Biochemist: The target is an HPr domain-containing protein from Blautia.

Target sequence: MCVQVCFKEVNEIVNFVNKVSEAPFQIDACYGSYMVDAKSIMGMMAIGAGKKVELKIYSDEGVGNLEQLIRTYAA

Starting nanobody: DVQLVESGGGLVQAGGSLRLSCAASGFTFSSYNMYWGRQAPGKGREWVSFISKDGSITAYASSVKGRFTISRDNAKNTLYLQMNNLKPEDTALYYCAKADLEDEKLHISWGQGTQVTVSS

In silico complex, binder last:
């Protein structure tokens, strides 16, 4: 499952990473050719705010409570 | 070569304060966002704080927000972490870090760390 998100400021990245770190499935964040673990704050901060980022969500059964979080930041 | 050298750690009682420094060399310090991280005994590394290259944007882990303050002095190539109201849970090896996206890969340079021990 792939979705696009954008973070307007660094604190949105912090909130996002904290919440996705609890997910039982892997999530990758892609920006251009870069791919980082979306559960990694240092990786997500290296991409930075103000960029459209593609999330690759490795779950066949939906995202549960993360669906609202993803819609909040959907680009 | 990138060098990051932390100092200012020590033993302090709960409720106390410490100020950590990170001396940077081998790169243009003012061109990079900087980070503090920590590693408690038996745990993995965790992020503590972030500061943008010009110092205008800061962020903190929820466990330290309101108690720790990150700052930088780009003229002195030095990163700081002011730690107030310290708790035993803050006991860890503290290190500064620089992260780059180079050649389509995340590269993280770490310092050796400075030990902070908070007694109850």
């Amino acid at each position: 499952m792939c979705v696009q998100v954008c973070f307007k400021e660094v604190n949105e990245i912090v909130n996002f990473v904290n919440k996705v770190s609890e997910a039982p499935f892997q999530i990758d964040a892609c920006y251009g050719s870069y791919m980082v673990d979306a559960k990694s704050i240092m990786g997500m901060m290296a991409i930075g705010a103000g960029k459209k980022v593609e999330l690759k969500i490795y779950s066949d059964e939906g995202v549960g409570n993360l669906e609202q979080l993803i819609r909040t930041y959907a680009a | 070569d990138v060098q990051l050298v932390e100092s200012g750690g020590g033993l302090v009682q709960a409720g106390g304060s410490l100020r950590l420094s990170c001396a940077a060399s081998g790169f243009t310090f003012s061109s990079y966002n900087m980070y503090w991280g920590r590693q408690a005994p038996g745990k993995g590394r965790e992020w503590v704080s972030f500061i943008s290259k010009d110092g205008s944007i800061t962020a903190y882990a929820s466990s330290v927000k309101g108690r720790f303050t990150i700052s930088r002095d780009n003229a002195k190539n030095t990163l700081y972490l002011q730690m107030n109201n310290l708790k035993p849970e803050d006991t860890a090896l503290y290190y500064c870090a620089k992260a780059d996206l180079e050649d389509e890969k995340l590269h993280i340079s770490w310092g050796q760390g400075t030990q902070v021990t908070v007694s109850s």

Structural biologist: Every structure and binding outcome here is predicted, and none is measured.

Biochemist: Numbering each chain sequentially, does the nanobody mutation Leu106Trp improve, impair or maintain binding?

Structural biologist: It likely impairs it. Leu106, in CDR3, rests against target Gly43, and with tryptophan no reliable pose emerges. The ring is probably too bulky to lie so close to that helix.

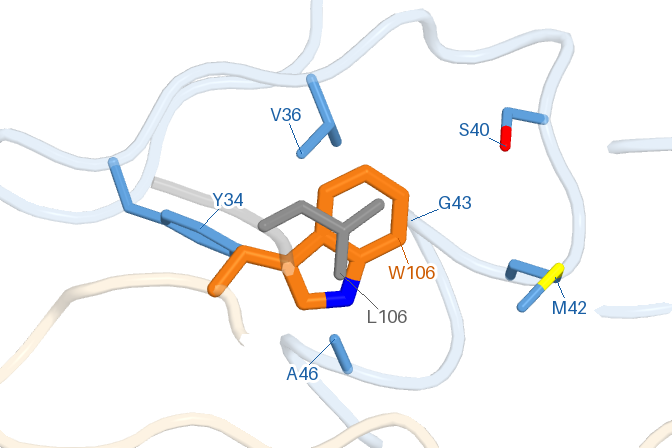
Leu106Trp near target Val36, Gly43 and Ala46, with the old side chain gray, the new one orange and target residues blue. Here and below, any dashes link polar atoms that lie close in one sampled model; the text goes by what most predictions agree on, which may be fewer bonds.

Biochemist: Is Ile57Ala + Thr58Lys, in CDR2, favourable or unfavourable?

Structural biologist: Strongly favourable in the prediction, so it becomes the current lead. Alanine only grazes target Val10, where isoleucine packed, but Lys58 gains a backbone hydrogen bond to target Asn11. Binder Ala59 now meets target Val10, and framework Trp47 reaches target Met45. CDR2 may be settling closer.

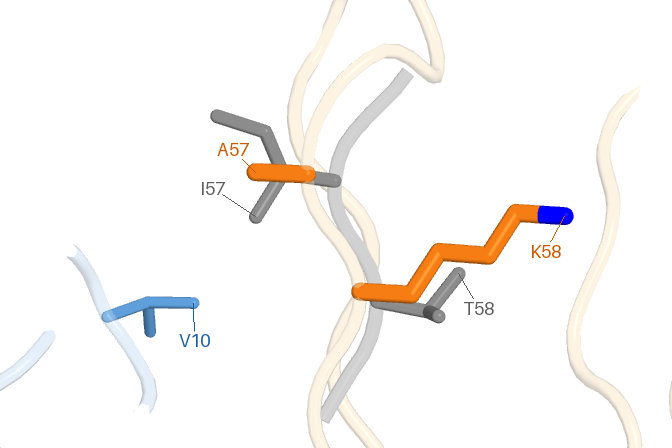
Ile57Ala + Thr58Lys beside target Val10.

Biochemist: Up, down or flat: how does Glu104Leu + Ile108Arg affect binding?

Structural biologist: Predicted down. The pose shifts, with residue 104 leaving target Ser33 and residue 108 losing target Met42. Despite some new contacts, binder Tyr35 and Trp47 both lose target Met45. A charge may suit that methionine poorly, though either mutation could be responsible.

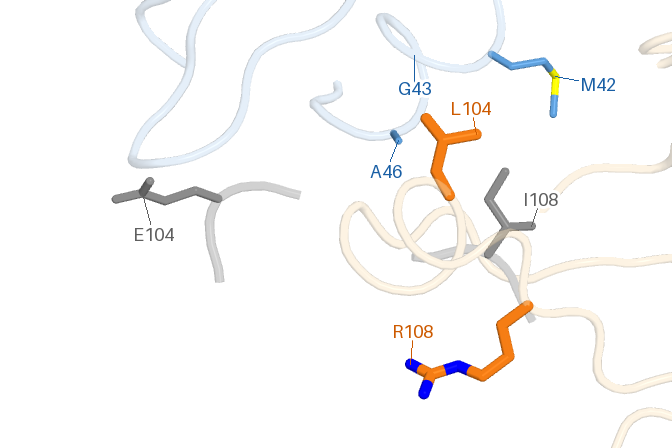
Glu104Leu + Ile108Arg near target Met42, Gly43 and Ala46, with the old binder laid onto the new pose.

Biochemist: Does binding survive Leu106Ile intact?

Structural biologist: No, it is predicted to weaken. Isoleucine adds target Val36 and Ala46 to the Gly43 contact, while binder Leu101 gains a backbone hydrogen bond to target Tyr34 but loses target Ile47. These contacts don't clearly explain the decline.

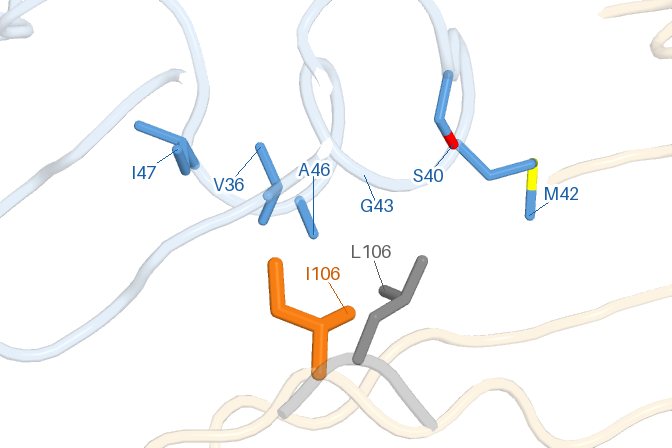
Leu106Ile among target Val36, Gly43, Ala46 and Ile47.

Biochemist: What is your estimate for Asn33Met + Ala57Met + Glu104Met + Ile108Tyr?

Structural biologist: It likely impairs binding severely. In the current lead, Glu104 lies against target Ser33 and Ile108 against target Met42, while the other two make only glancing contact. With all three CDRs altered, the variant has no dependable pose, and I can't single out a cause.

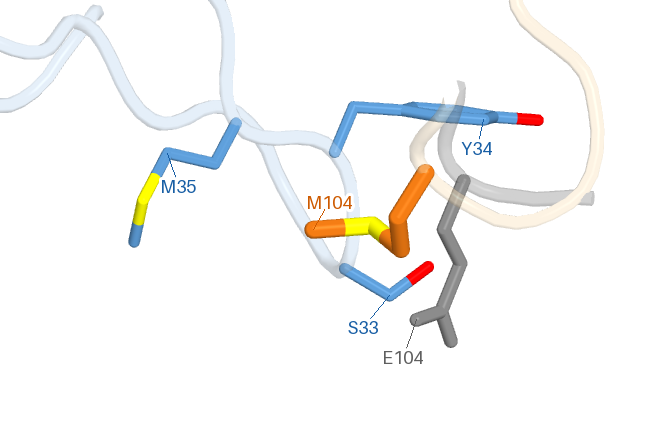
Glu104Met near target Ser33, Tyr34 and Met35, with the variant laid onto the earlier pose.

Biochemist: Would Ser31Asp + Ser52Gln + Lys105Glu + Ile108Thr be favourable?

Structural biologist: Unfavourable, as modelled. Asp31 stays off the target, and Gln52 and Glu105 only brush it. Thr108 still meets target Met42, though its hydroxyl may suit that greasy neighbour less well. Binder Trp47 loses target Met45, and binder Ala59 loses target Val10.

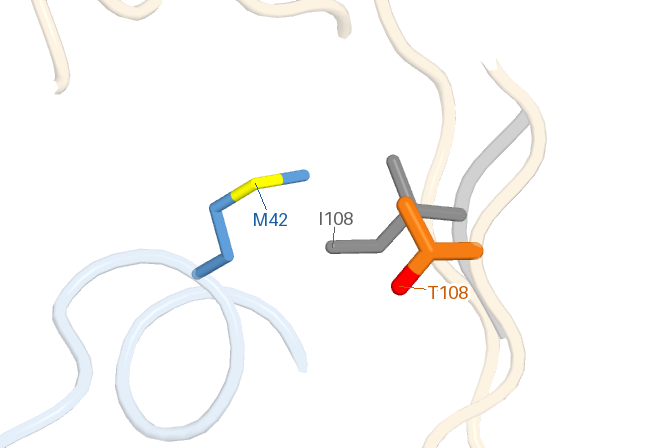
Ile108Thr beside target Met42.

Biochemist: Which way does Ala57Gln move binding?

Structural biologist: Up, by prediction, and it becomes the current lead. Where alanine hardly reached target Val10, glutamine hydrogen bonds to that residue's backbone. A long, flexible amide seems well suited to this spot. Binder Leu101 also gains a backbone hydrogen bond to target Tyr34.

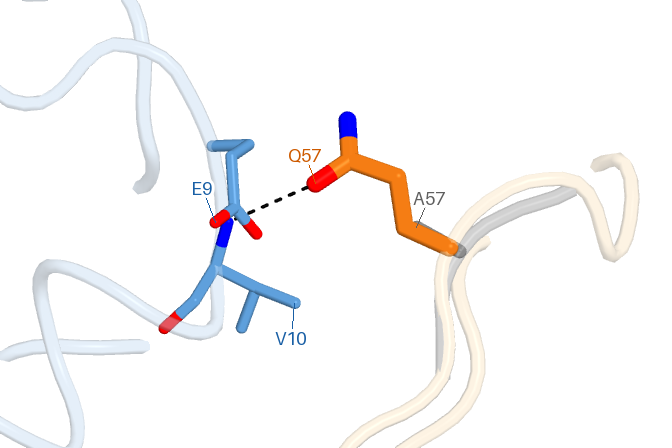
Ala57Gln beside target Glu9 and Val10.

Biochemist: Does binding hold up with Leu106Asn?

Structural biologist: No, it is expected to weaken sharply. Asparagine gives up the packing against target Gly43 and merely skims target Met35 and Val36. Binder Glu104 loses target Ser33, and a new hydrogen bond from binder Tyr35 to the target Ala46 backbone doesn't compensate. This patch apparently prefers a nonpolar partner.

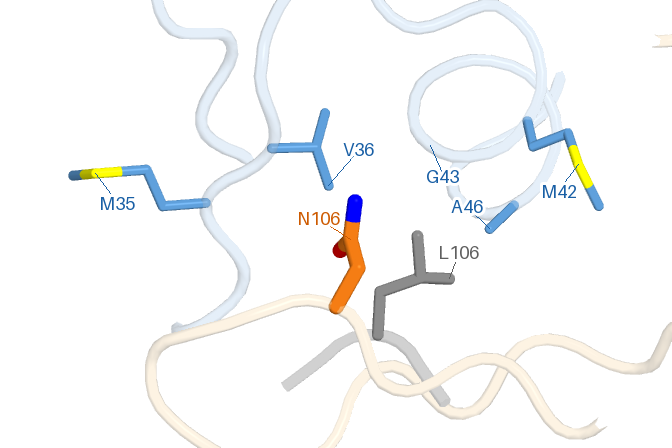
Leu106Asn near target Met35, Val36 and Gly43.

Biochemist: Should Leu101Val + Ile108Tyr improve, impair or maintain binding?

Structural biologist: It likely impairs it greatly. Leu101, in CDR3, spans target Tyr34, Ala46 and Ile47, whereas the shorter valine keeps only Tyr34 and loses the backbone hydrogen bond. Tyr108 retains target Met42 and bonds to the target Gly43 backbone. I suspect the lost reach at 101, but tyrosine may contribute.

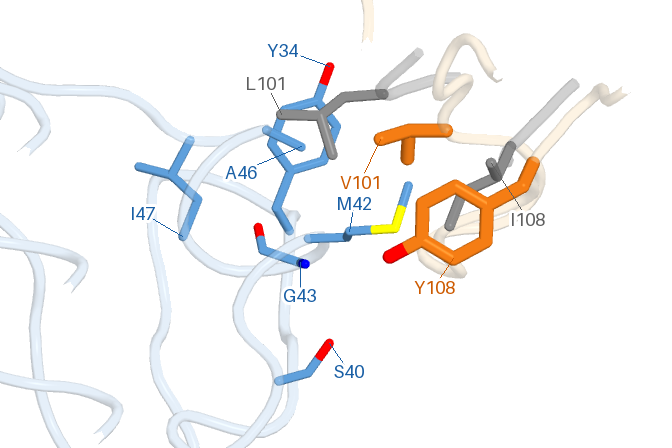
Leu101Val + Ile108Tyr near target Tyr34, Met42, Gly43, Ala46 and Ile47.

Biochemist: Is Lys58Thr + Lys105Ser favourable or unfavourable?

Structural biologist: Neither; it looks neutral in the prediction, so the current lead stays. Residue 105 still just grazes target Tyr34, and Thr58 keeps the backbone hydrogen bond to target Asn11. That bond needs no lysine, hinting that the earlier CDR2 gain owed more to removing Ile57.

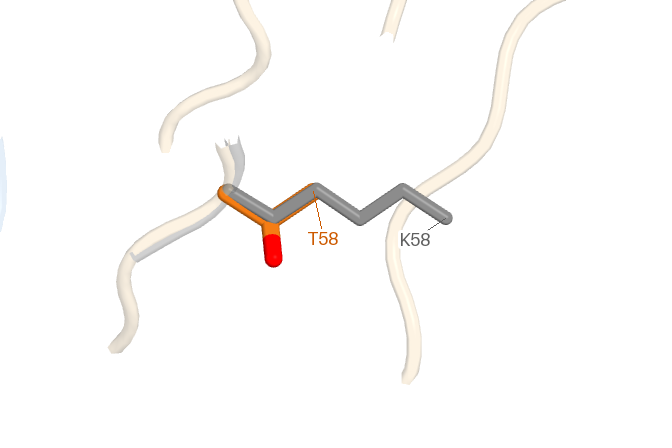
Lys58Thr, with no target residue close enough to be drawn.

Biochemist: Up, down or flat for Tyr35Thr + Phe50Leu + Leu101Gly + Ile108Val?

Structural biologist: Predicted far down, with no trustworthy pose. Tyr35 in CDR1 normally covers target Met42 and Met45, and Phe50 in CDR2 bridges target Val10 and Met45. Shrinking both, along with two CDR3 contacts, probably removes too much hydrophobic surface.

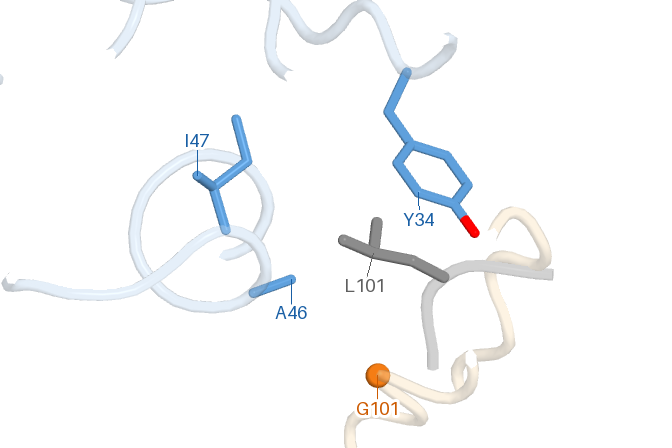
Leu101Gly near target Tyr34, Ala46 and Ile47, with the variant laid onto the earlier pose.

Biochemist: Does binding survive Lys53Tyr + Lys105Ser?

Structural biologist: Yes, it is predicted to stay about the same, and the current lead is kept. Residue 53 has no lasting target contact either way, and Ser105 only brushes target Tyr34 and Met35. Binder Leu101 loses its backbone hydrogen bond at little apparent cost.

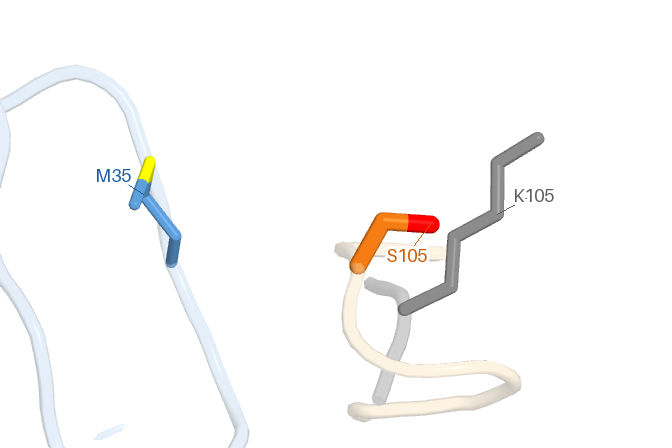
Lys105Ser beside target Met35.

Biochemist: What do you expect from Lys53Tyr + Lys105Ser + Leu106Val + Ile108Val?

Structural biologist: It likely improves binding, and all four mutations enter the current lead. Val106 adds target Val36 and Ala46 to Gly43, Val108 keeps target Met42, and binder Glu104 forms a backbone-to-backbone hydrogen bond with target Met35. The first two mutations looked neutral together, which points to one or both valines. Ile106 reached the same residues yet fared worse, so perhaps smaller side chains let CDR3 approach the target strand.

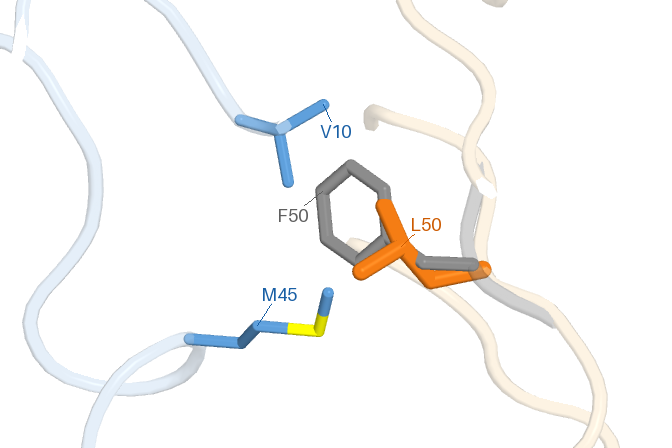
Phe50Leu near target Val10 and Met45, with the variant laid onto the earlier pose.

Biochemist: Stepping back to the variant just before that one, still on the Leu106 and Ile108 background, is Phe50Leu + Ala99Lys favourable?

Structural biologist: Strongly unfavourable as computed, with no reliable pose, so it is dropped. Leucine removes the ring bridging target Val10 and Met45, while lysine puts a long, charged chain where alanine just touched target Ala46. Either could be disruptive. The remaining comparisons use the current lead carrying both valines.

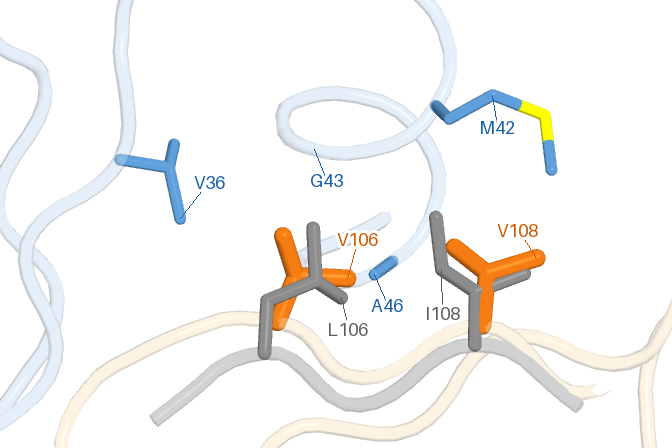
Leu106Val + Ile108Val near target Val36, Met42, Gly43 and Ala46.

Biochemist: Does Gln57Asn send binding up, down or neither?

Structural biologist: Steeply down, in the prediction. Gln57 packs against target Glu9 and Val10 and hydrogen bonds to the Val10 backbone. Asparagine offers the same amide but hardly touches Val10, so being one carbon shorter seems to put the bond out of reach.

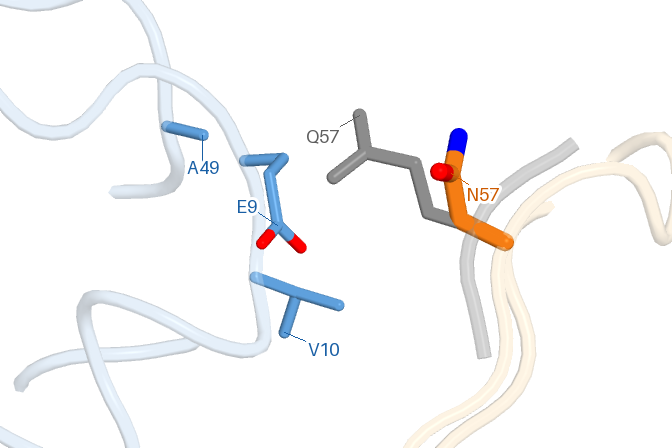
Gln57Asn near target Glu9, Val10 and Ala49.

Biochemist: Does binding stay intact with Tyr35Ile + Phe50Trp + Lys58His + Ser105Leu?

Structural biologist: No, it is predicted to weaken greatly, and no convincing pose remains. Both binder Tyr35 and Phe50 normally press on target Met45. Removing one ring and enlarging the other may spoil that fit, though the four effects can't be separated.

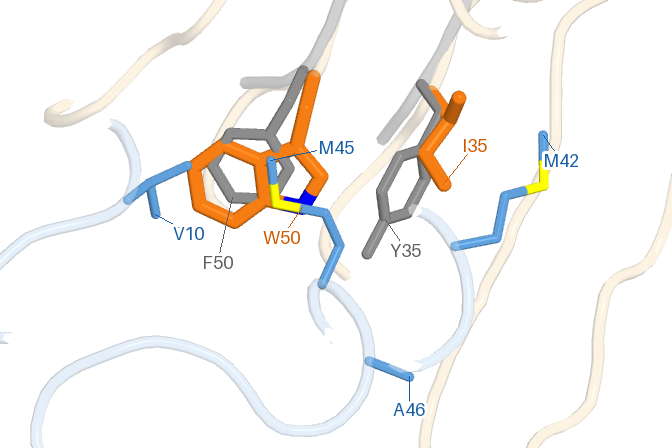
Phe50Trp + Tyr35Ile near target Val10, Met42, Met45 and Ala46.

Biochemist: Would Tyr35Val + Ser105Gln improve, impair or maintain binding?

Structural biologist: It likely impairs it badly. Val35 keeps target Met42 but loses Met45, and the backbone bond between binder Glu104 and target Met35 disappears. Gln105 only grazes target Tyr34, so the missing ring is the likelier cause.

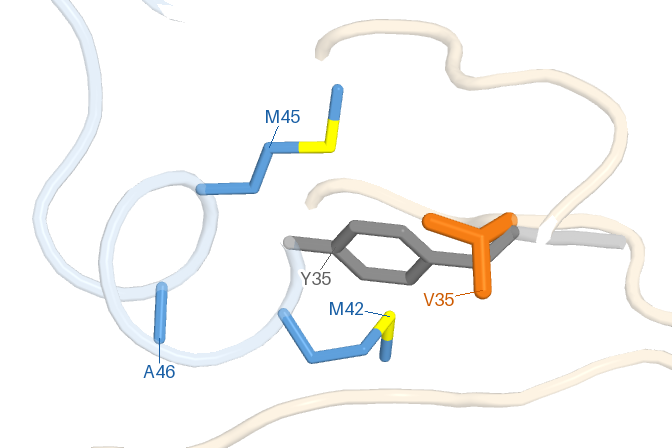
Tyr35Val near target Met42, Met45 and Ala46.

Biochemist: Is Tyr35Trp favourable or unfavourable?

Structural biologist: Very unfavourable, as modelled. Tryptophan still contacts target Met42 and Met45, but binder Leu101 loses target Ile47 and binder Glu104 loses its bond to target Met35. The larger ring may nudge CDR3 out of place.

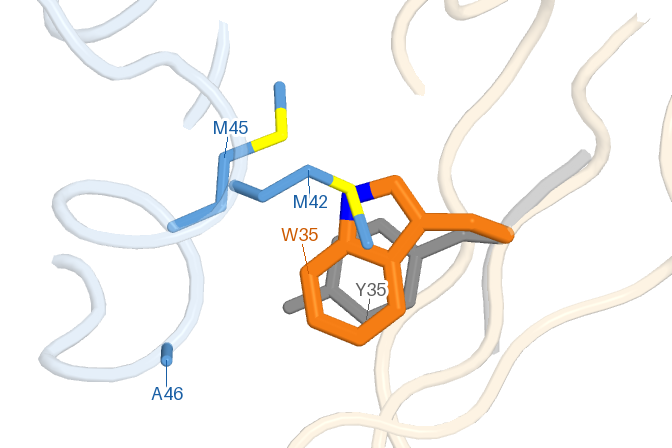
Tyr35Trp near target Met42, Met45 and Ala46.

Biochemist: Which design comes out best overall?

Structural biologist: The one carrying Lys53Tyr + Ile57Gln + Thr58Lys + Lys105Ser + Leu106Val + Ile108Val. It is predicted to bind far better than the start, with moderate confidence in its interface.

Its sequence is: DVQLVESGGGLVQAGGSLRLSCAASGFTFSSYNMYWGRQAPGKGREWVSFISYDGSQKAYASSVKGRFTISRDNAKNTLYLQMNNLKPEDTALYYCAKADLEDESVHVSWGQGTQVTVSS

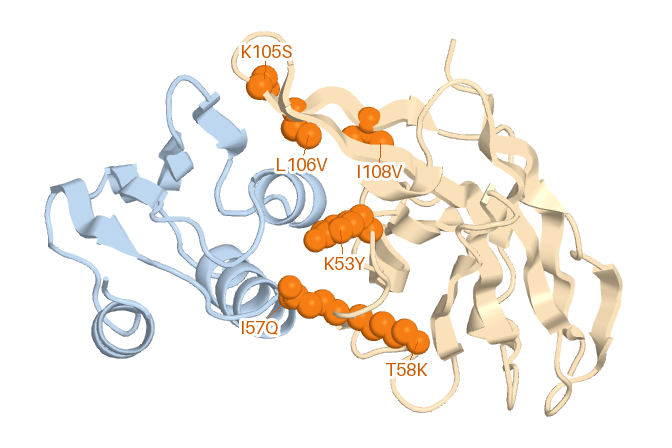
The whole final complex, with the target pale blue, the binder pale orange and side chains that differ from the start as orange spheres.

Biochemist: So what does this target want from a binder?

Structural biologist: The predictions favour closely fitted hydrophobic cover for its helices. Binder Tyr35, Trp47, Phe50 and Trp110 together cover target Val10, Val14, Ile41, Met42 and Met45, while binder Leu101 spans target Tyr34, Ala46 and Ile47. Small nonpolar side chains suit 106 and 108, at least as a valine pair. Around that core, they favour glutamine's reach at 57 and backbone hydrogen bonds from binder 58 and 104, while 53 and 105 look more tolerant.

They argue against resizing Tyr35, shortening Gln57, or putting tryptophan, asparagine or even isoleucine at 106. Replacing Phe50, shrinking Leu101 and making 108 polar or bulky also look risky, although those mutations appear only in combinations.